On alpha-crystallin B chain, the target here, the binder covers a patch of β-strands and nearby loops that mixes aromatic and charged side chains. The binder is a nanobody, and both chains are numbered sequentially, not by an antibody scheme. All structures are models, and computation, not experiment, decides whether a change strengthens, weakens or maintains binding.

Target sequence: MRLEKDKFSVNLNVKHFSPEELKVKVLGDMIEVHGKHEERQDEHGFVTREFNRKYRVPADVDPLSITSSLSSDGVLTVNGPRKQADIPERTIPISREEKPAIAGAQRK

Starting nanobody: QVQLQESGGGLVQPGGSLRLSCAASGSSFSHLNLGWYRQDPGKGRELVALINRDGGIYYAGSVKGRFTISRDNAKNTVYLEMSSLKPEDTAVYYCNASYIDEYGIKIHFWGQGTQVTVSS

Backbone model:
Amino acid sequence: MRLEKDKFSVNLNVKHFSPEELKVKVLGDMIEVHGKHEERQDEHGFVTREFNRKYRVPADVDPLSITSSLSSDGVLTVNGPRKQADIPERTIPISREEKPAIAGAQRK
Amino acid sequence: QVQLQESGGGLVQPGGSLRLSCAASGSSFSHLNLGWYRQDPGKGRELVALINRDGGIYYAGSVKGRFTISRDNAKNTVYLEMSSLKPEDTAVYYCNASYIDEYGIKIHFWGQGTQVTVSS
């Protein structure tokens, strides 16, 4: 689980699971992630896999804003925006040293 | 990577005894939780007995006191000693090995099963 200034995210390696074998639930302030697949023969023999994970939704994340996605390389991401507190803003003066070179938008 | 091979099934009269064996190959055996499940036709697999990597043992209520699970880490083998067998113990018995990987996923390996038939 990762907390950044503007978002909350969870990333799980679930490469052995299809989307139909995964469930993501938000119940109150808890995220529950479940995975289970049916018996299959693979490079490891006759195998079933299962997991169950719980993560607490941070107090500054609206549980209704939480979304999930599964990447093509098998990473399940569950995330949501963090609401910003009212924080005083202060504009920092720029001191002159020499004629500035303007960086393009691609440096953003 | 664990491959499991069961043996020791067969036909036995009520009140009889059988010993099932399951040989494991592949990954490190001493780190596996091991168990036996059984299945009637058309039904799901029922847990019969478990022996975890630390030696903890669990039995289904229907077999407690009649069945004994054990493991031999030197031989990579798990056993099920079955005594006082009843017709309702008739099923295909499956060996199971499991562990939790570094991502916290529980991985189960299954054998192909051995038939136990208890019939007069």

At the start, the binder's CDR3 loop and the framework just after it run along a target strand. Binder residues Lys106, His108 and Trp110 form backbone hydrogen bonds with the target's Glu50, Thr48 and Phe46, respectively. Each trial makes substitutions in the parent sequence, meaning the best design so far, and is compared with it.

What happens with G104F and K106R, both in CDR3? Gly104 makes a backbone hydrogen bond to the target's Arg53, and Lys106 lies against Glu50 as well as pairing with its backbone.

The variant is a better predicted binder and becomes the parent sequence. Phe104 only grazes the target's Phe51 and Arg53, while Arg106 keeps the backbone bond and a positive charge near Glu50. These contacts do not explain the gain, and neither substitution can be credited alone.

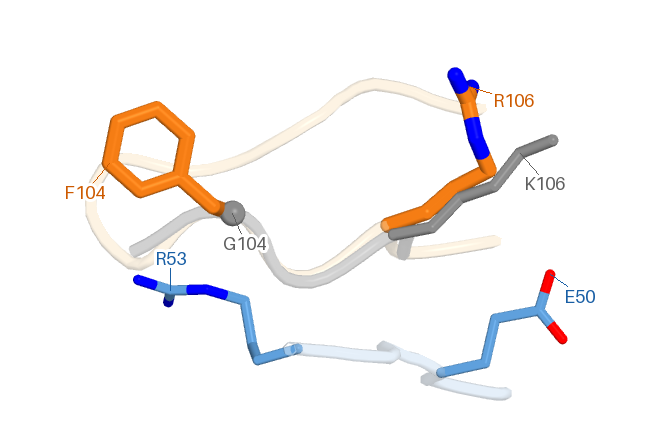
G104F and K106R beside the target's Glu50 and Arg53, with old side chains gray, new ones orange and target residues blue. Here and below, any dashes link polar atoms that lie close in one sampled model; only those that persist from model to model count as bonds in the text.

How do I105K and F109Q fare? Ile105 rests on the target's Phe17, Arg49 and Phe51, and Phe109 on His44 and Val47.

The pair is expected to hurt badly, and no reliable bound arrangement emerges. Both substitutions make a nonpolar contact polar, and lysine would bring a positive charge to two aromatic rings and an arginine, plausibly a poor match.

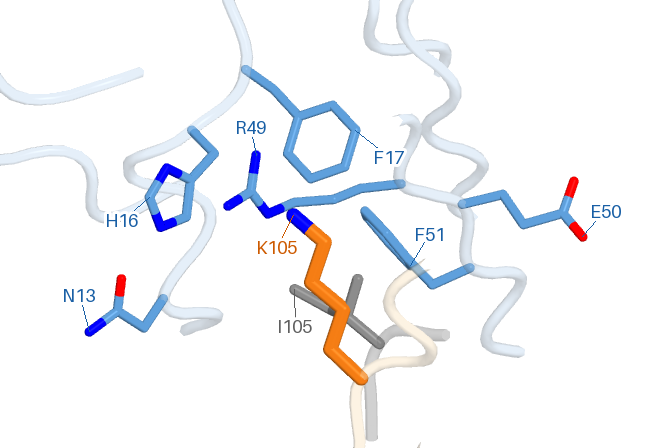
I105K, overlaid on the parent's pose, near the target's Phe17, Arg49 and Phe51.

What about I105L with H108R? Ile105 has the same three partners, and His108 pairs with the backbone of the target's Thr48.

This is a far poorer predicted binder, with no dependable placement. Leucine is just as hydrophobic as isoleucine, so shape may matter at 105. Alternatively, Arg108 may be responsible.

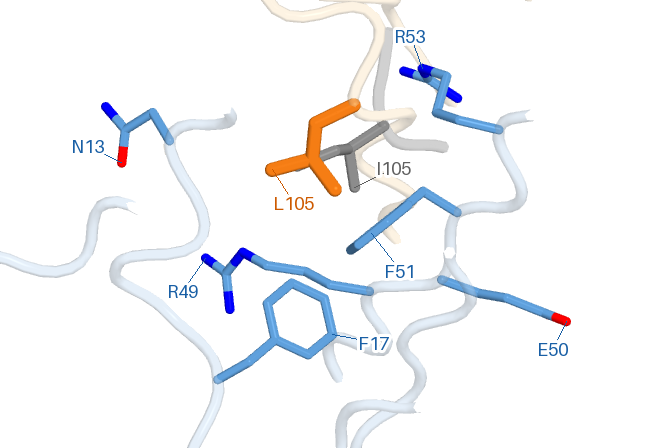
I105L among the target's Phe17, Arg49 and Phe51.

Where do Y103R and I105V lead? In the parent sequence, Tyr103 leans on the target's Asn13, and Ile105 sits in its aromatic patch.

They are expected to hurt severely, leaving the binding mode uncertain. Valine, one carbon shorter, may underfill the patch, and Arg103 may be repelled by the target's nearby Arg53.

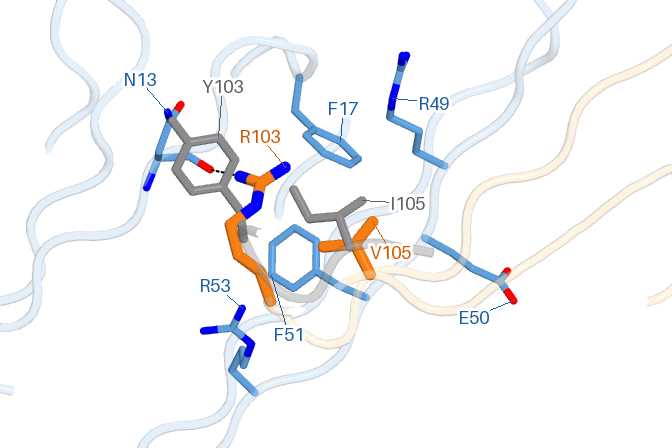
Y103R and I105V with the target's Asn13, Phe17, Phe51 and Arg53.

What follows from F104I and I107P? Phe104 skims the target's Phe51 and Arg53, while Ile107 lies against Arg49.

The result is a much poorer predicted binder that cannot be placed with confidence. Proline is the likelier cause: its ring restricts the backbone between residues 106 and 108, both of which pair with the target strand.

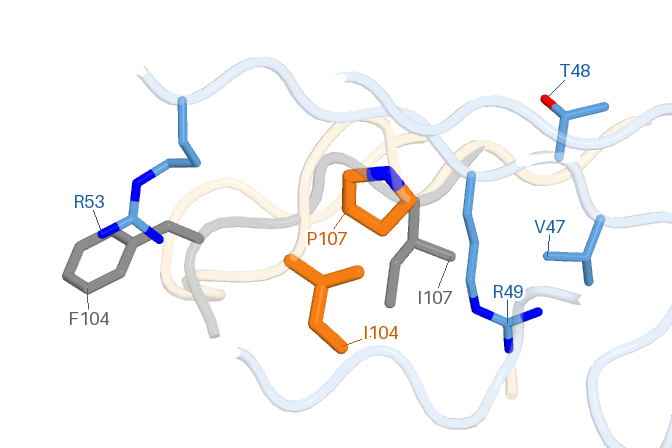
F104I and I107P, overlaid on the parent's pose, near the target's Thr48, Arg49 and Arg53.

And if I107P is paired with I105N? Both isoleucines contact the target's Arg49, and Ile105 also reaches Phe17 and Phe51.

This combination is expected to hurt greatly, and the model settles on no clear complex. Besides proline's possible distortion of the strand, asparagine would put a polar amide against a largely nonpolar surface.

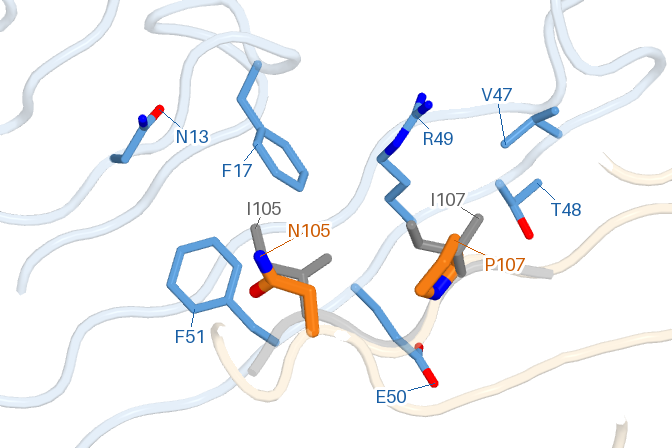
I105N and I107P, overlaid on the parent's pose, by the target's Phe17, Arg49 and Phe51.

What do I105W and H108V do? Ile105 contacts the target's two phenylalanines and Arg49, and His108 bonds to the Thr48 backbone.

They give a far poorer predicted binder with no trustworthy pose. Valine generally suits strands and could still make the backbone bond, so suspicion falls on tryptophan's bulk, although losing the histidine may matter too.

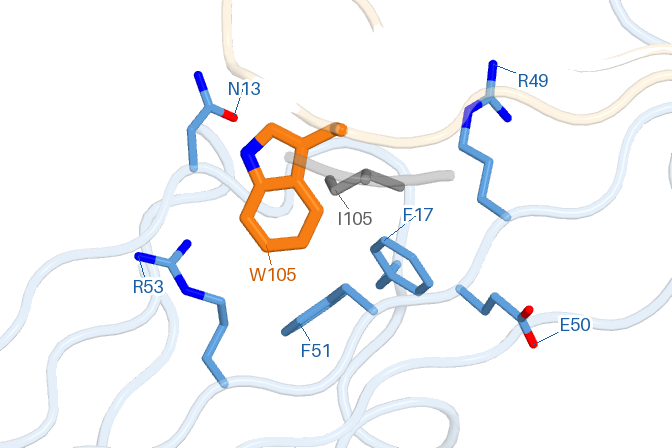
I105W, overlaid on the parent's pose, against the target's Phe17, Arg49 and Phe51.

How does the binder respond to Y103N and R106Y? Tyr103 touches the target's Asn13, and Arg106 pairs with the Glu50 backbone.

These substitutions are expected to hurt. Asn103 gives up Asn13 for a backbone hydrogen bond to Arg53, while Tyr106 keeps the pairing and lies against Glu50. Removing the positive charge beside that glutamate, or the ring at 103, may account for the decline.

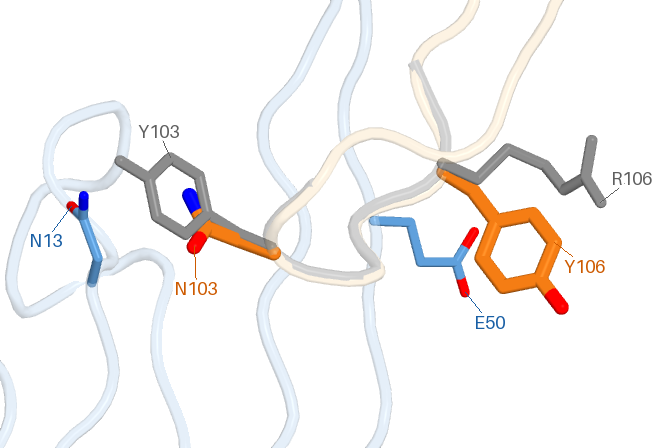
Y103N and R106Y with the target's Asn13 and Glu50.

What is the effect of Y58D and I107V? Tyr58, in CDR2, has no lasting contact with the target, while Ile107 rests on its Arg49.

The pair is expected to help, and both substitutions enter the parent sequence. Val107 retains the Arg49 contact, and Asp58 makes no stable contact. Valine's compact, β-branched side chain suits a strand, but the unchanged contacts leave the source of the gain open.

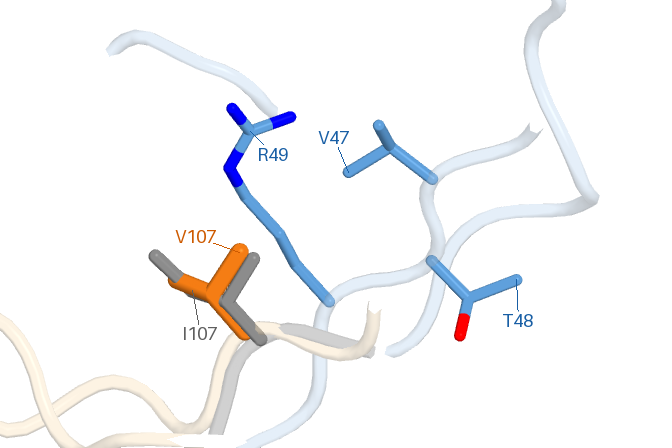
I107V beside the target's Val47, Thr48 and Arg49.

What comes of R106M and V107P? Arg106 bonds to the backbone of the target's Glu50, and Val107 contacts Arg49.

The variant is a much poorer predicted binder, without a credible pose. Every design with Pro107 has fallen this far, whatever the accompanying substitution, which suggests that the position needs a regular strand backbone. Methionine's share is unknown.

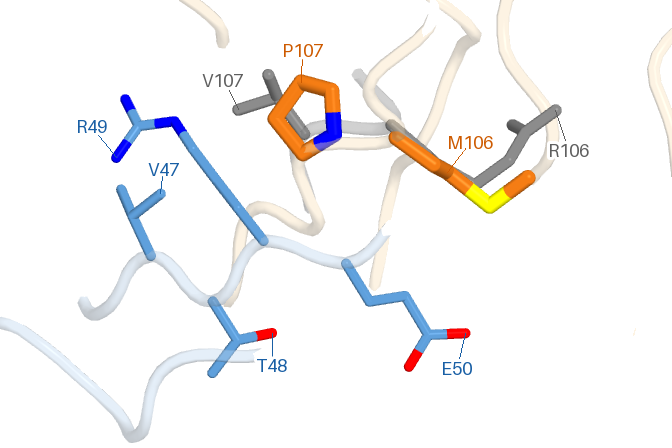
R106M and V107P along the target's Val47 to Glu50.

Do Y103S and F109Q change the prediction? Tyr103 meets the target's Asn13, and Phe109 now lies on Val47 alone.

Predicted binding is about the same, and the parent sequence stays. Ser103 makes a backbone hydrogen bond to Arg53, and Gln109 hydrogen-bonds to Asp42 and the Phe46 backbone. In the binder's framework, Arg45 and Tyr94 gain contact with the target's Phe46, and Gln112 with His44. These gains may offset the lost rings. Since Gln109 is tolerated here, I105K probably drove the earlier decline.

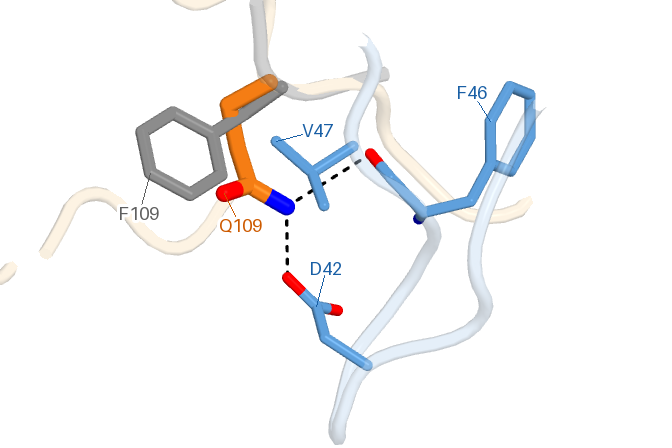
F109Q with the target's Asp42, Phe46 and Val47.

How do N33D and F109A compare? Asn33, in CDR1, has no persistent target contact, and Phe109 rests on the target's Val47.

This design is a better predicted binder, and both substitutions are carried forward. Asp33 makes no lasting contact, and Ala109 only brushes Phe46 and Val47. The binder's Tyr103 gains the target's Lys15 and Gln112 gains His44, while Trp110 loses a hydrogen bond to Thr48. A small residue at 109 may let its neighbors settle differently, though Asp33 could also contribute.

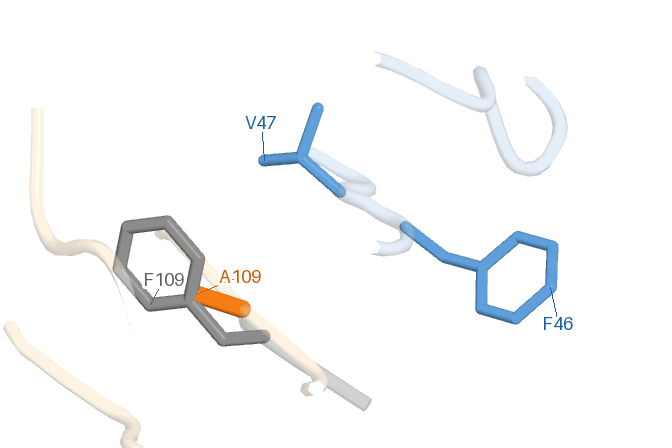
F109A next to the target's Phe46 and Val47.

What results from I105V and V107R? Ile105 lies on the target's Phe17, Phe51 and Arg49, and Val107 shares Arg49.

The two are expected to hurt heavily, and no convincing complex forms in the model. Arg107 would face another arginine, inviting repulsion. Val105 has now appeared in two steep declines, consistent with a need for the full isoleucine.

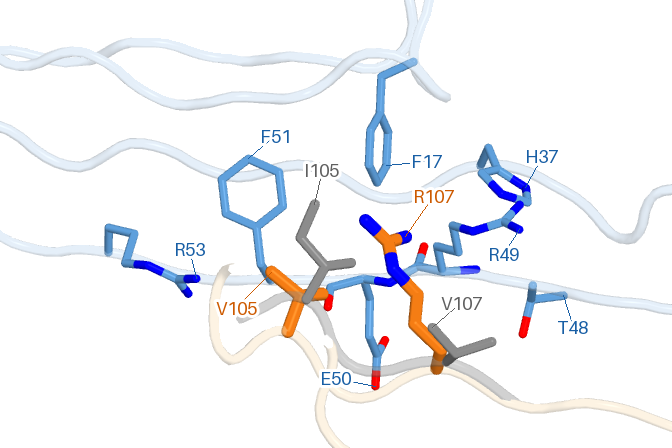
I105V and V107R, overlaid on the parent's pose, near the target's Phe17, Arg49 and Phe51.

What if each of two sites changes by one hydroxyl, through Y103F and A109S? Tyr103 contacts the target's Asn13 and Lys15, while Ala109 lightly touches Phe46 and Val47.

The outcome is a poorer predicted binder. Both new residues keep their predecessors' contacts, and the binder's Trp110 even regains its hydrogen bond to Thr48. The contacts offer no explanation for the loss.

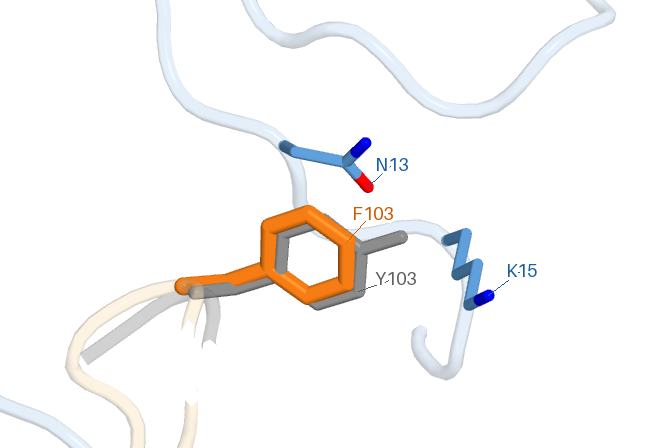
Y103F beside the target's Asn13 and Lys15.

How does the interface take V107M and A109K? Val107 sits on the target's Arg49, and Ala109 is just within reach of Phe46 and Val47.

These substitutions are expected to hurt a great deal, even though contacts multiply. Met107 reaches Val47 as well as Arg49, and Lys109 touches Val47 and forms a salt bridge with Asp42. The binder's Gln3 and Trp110 gain hydrogen bonds to His44 and Thr48, respectively. The contacts do not account for the drop, but two long, flexible side chains may be costly to hold in place.

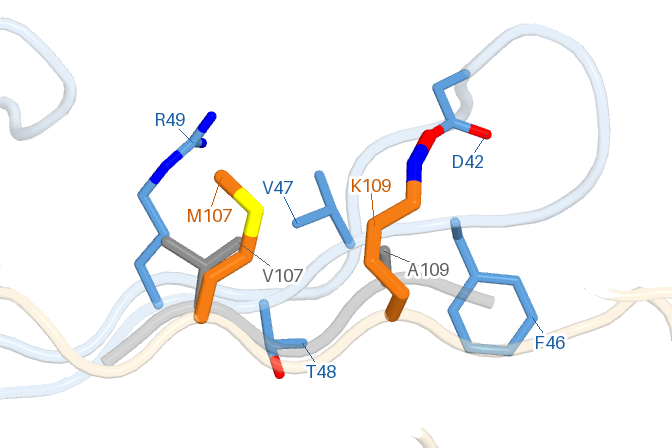
V107M and A109K with the target's Asp42, Val47 and Arg49.

What about histidine at two sites, Y103H and R106H? Tyr103 lies against the target's Asn13 and Lys15, and Arg106 both pairs with and rests on Glu50.

A far poorer predicted binder results, its position on the target unresolved. Histidine is shorter than arginine and mostly neutral, so it may complement Glu50 less well. His103 could share the blame.

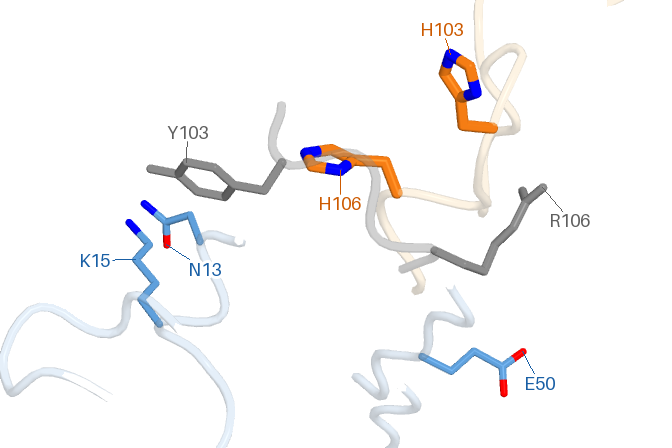
Y103H and R106H, overlaid on the parent's pose, near the target's Asn13, Lys15 and Glu50.

Where do R106Y and H108Y leave the design? The original residues pair with the backbones of the target's Glu50 and Thr48, respectively.

The substitutions are expected to hurt sharply, and no reliable pose is found. Tyr106 allowed strand pairing earlier, so Tyr108, or crowding between two large rings on the same face of the strand, may explain the steeper fall.

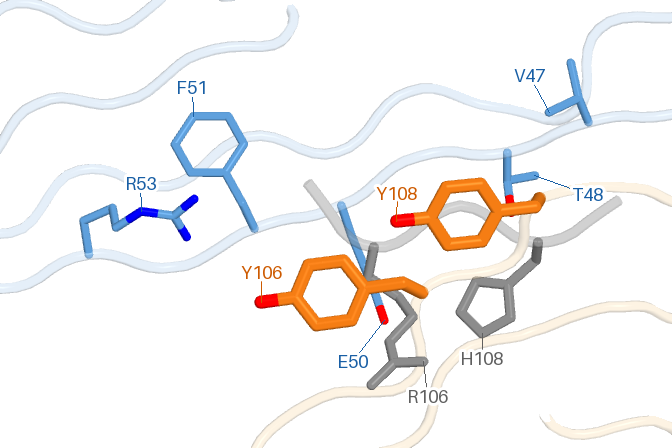
R106Y and H108Y, overlaid on the parent's pose, along the target's Thr48 and Glu50.

What happens with I105W and V107Y? Ile105 and Val107 both touch the target's Arg49, with Ile105 also on Phe17 and Phe51.

This variant is a much poorer predicted binder, with no well-defined placement. Two bulky aromatics probably overfill the space and keep the backbones from pairing.

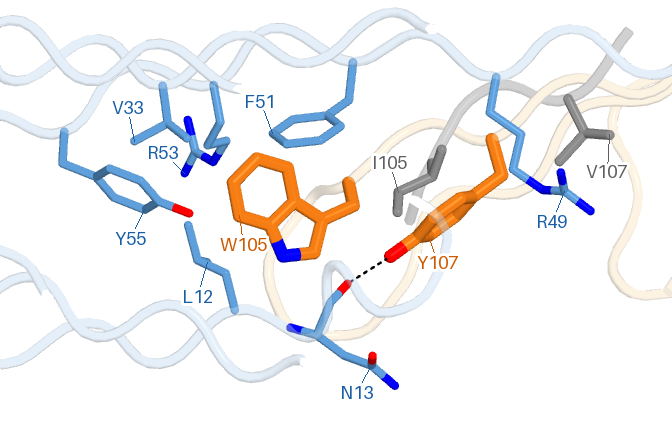
I105W and V107Y near the target's Arg49, Phe51 and Arg53.

The best design overall carries N33D, Y58D, G104F, K106R, I107V and F109A. It is a far better predicted binder than the starting nanobody, although confidence in its modelled interface is only moderate.

Final sequence: QVQLQESGGGLVQPGGSLRLSCAASGSSFSHLDLGWYRQDPGKGRELVALINRDGGIDYAGSVKGRFTISRDNAKNTVYLEMSSLKPEDTAVYYCNASYIDEYFIRVHAWGQGTQVTVSS

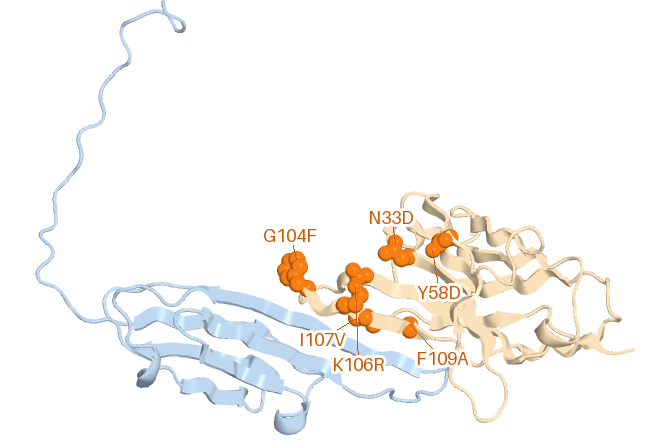
The whole final complex, with the target pale blue, the binder pale orange and side chains that differ from the start as orange spheres.

For this target, the predictions favor a binder strand whose residues 106, 108 and 110 pair with the backbones of the target's Glu50, Thr48 and Phe46. They favor isoleucine at 105, against Phe17, Arg49 and Phe51, and a compact β-branched residue at 107, against Arg49. Arginine at 106, beside Glu50, and histidine at 108 are the best-supported choices. Every replacement of Ile105 or His108 accompanies a large predicted loss, though none is tested alone.

Around this core, the favored design has Tyr103 on the target's Asn13 and Lys15, Phe104 bonding through its backbone to Arg53, and a small alanine at 109. Its framework adds Trp110 and Tyr94 against the target's Phe46, and a salt bridge from Arg45 to the target's Glu39. The aspartates at binder positions 33 and 58 have no clear role at the interface.

The predictions argue against proline at 107, bulky or positively charged side chains at 105 and 107, and treating extra contacts as sufficient evidence of a better design.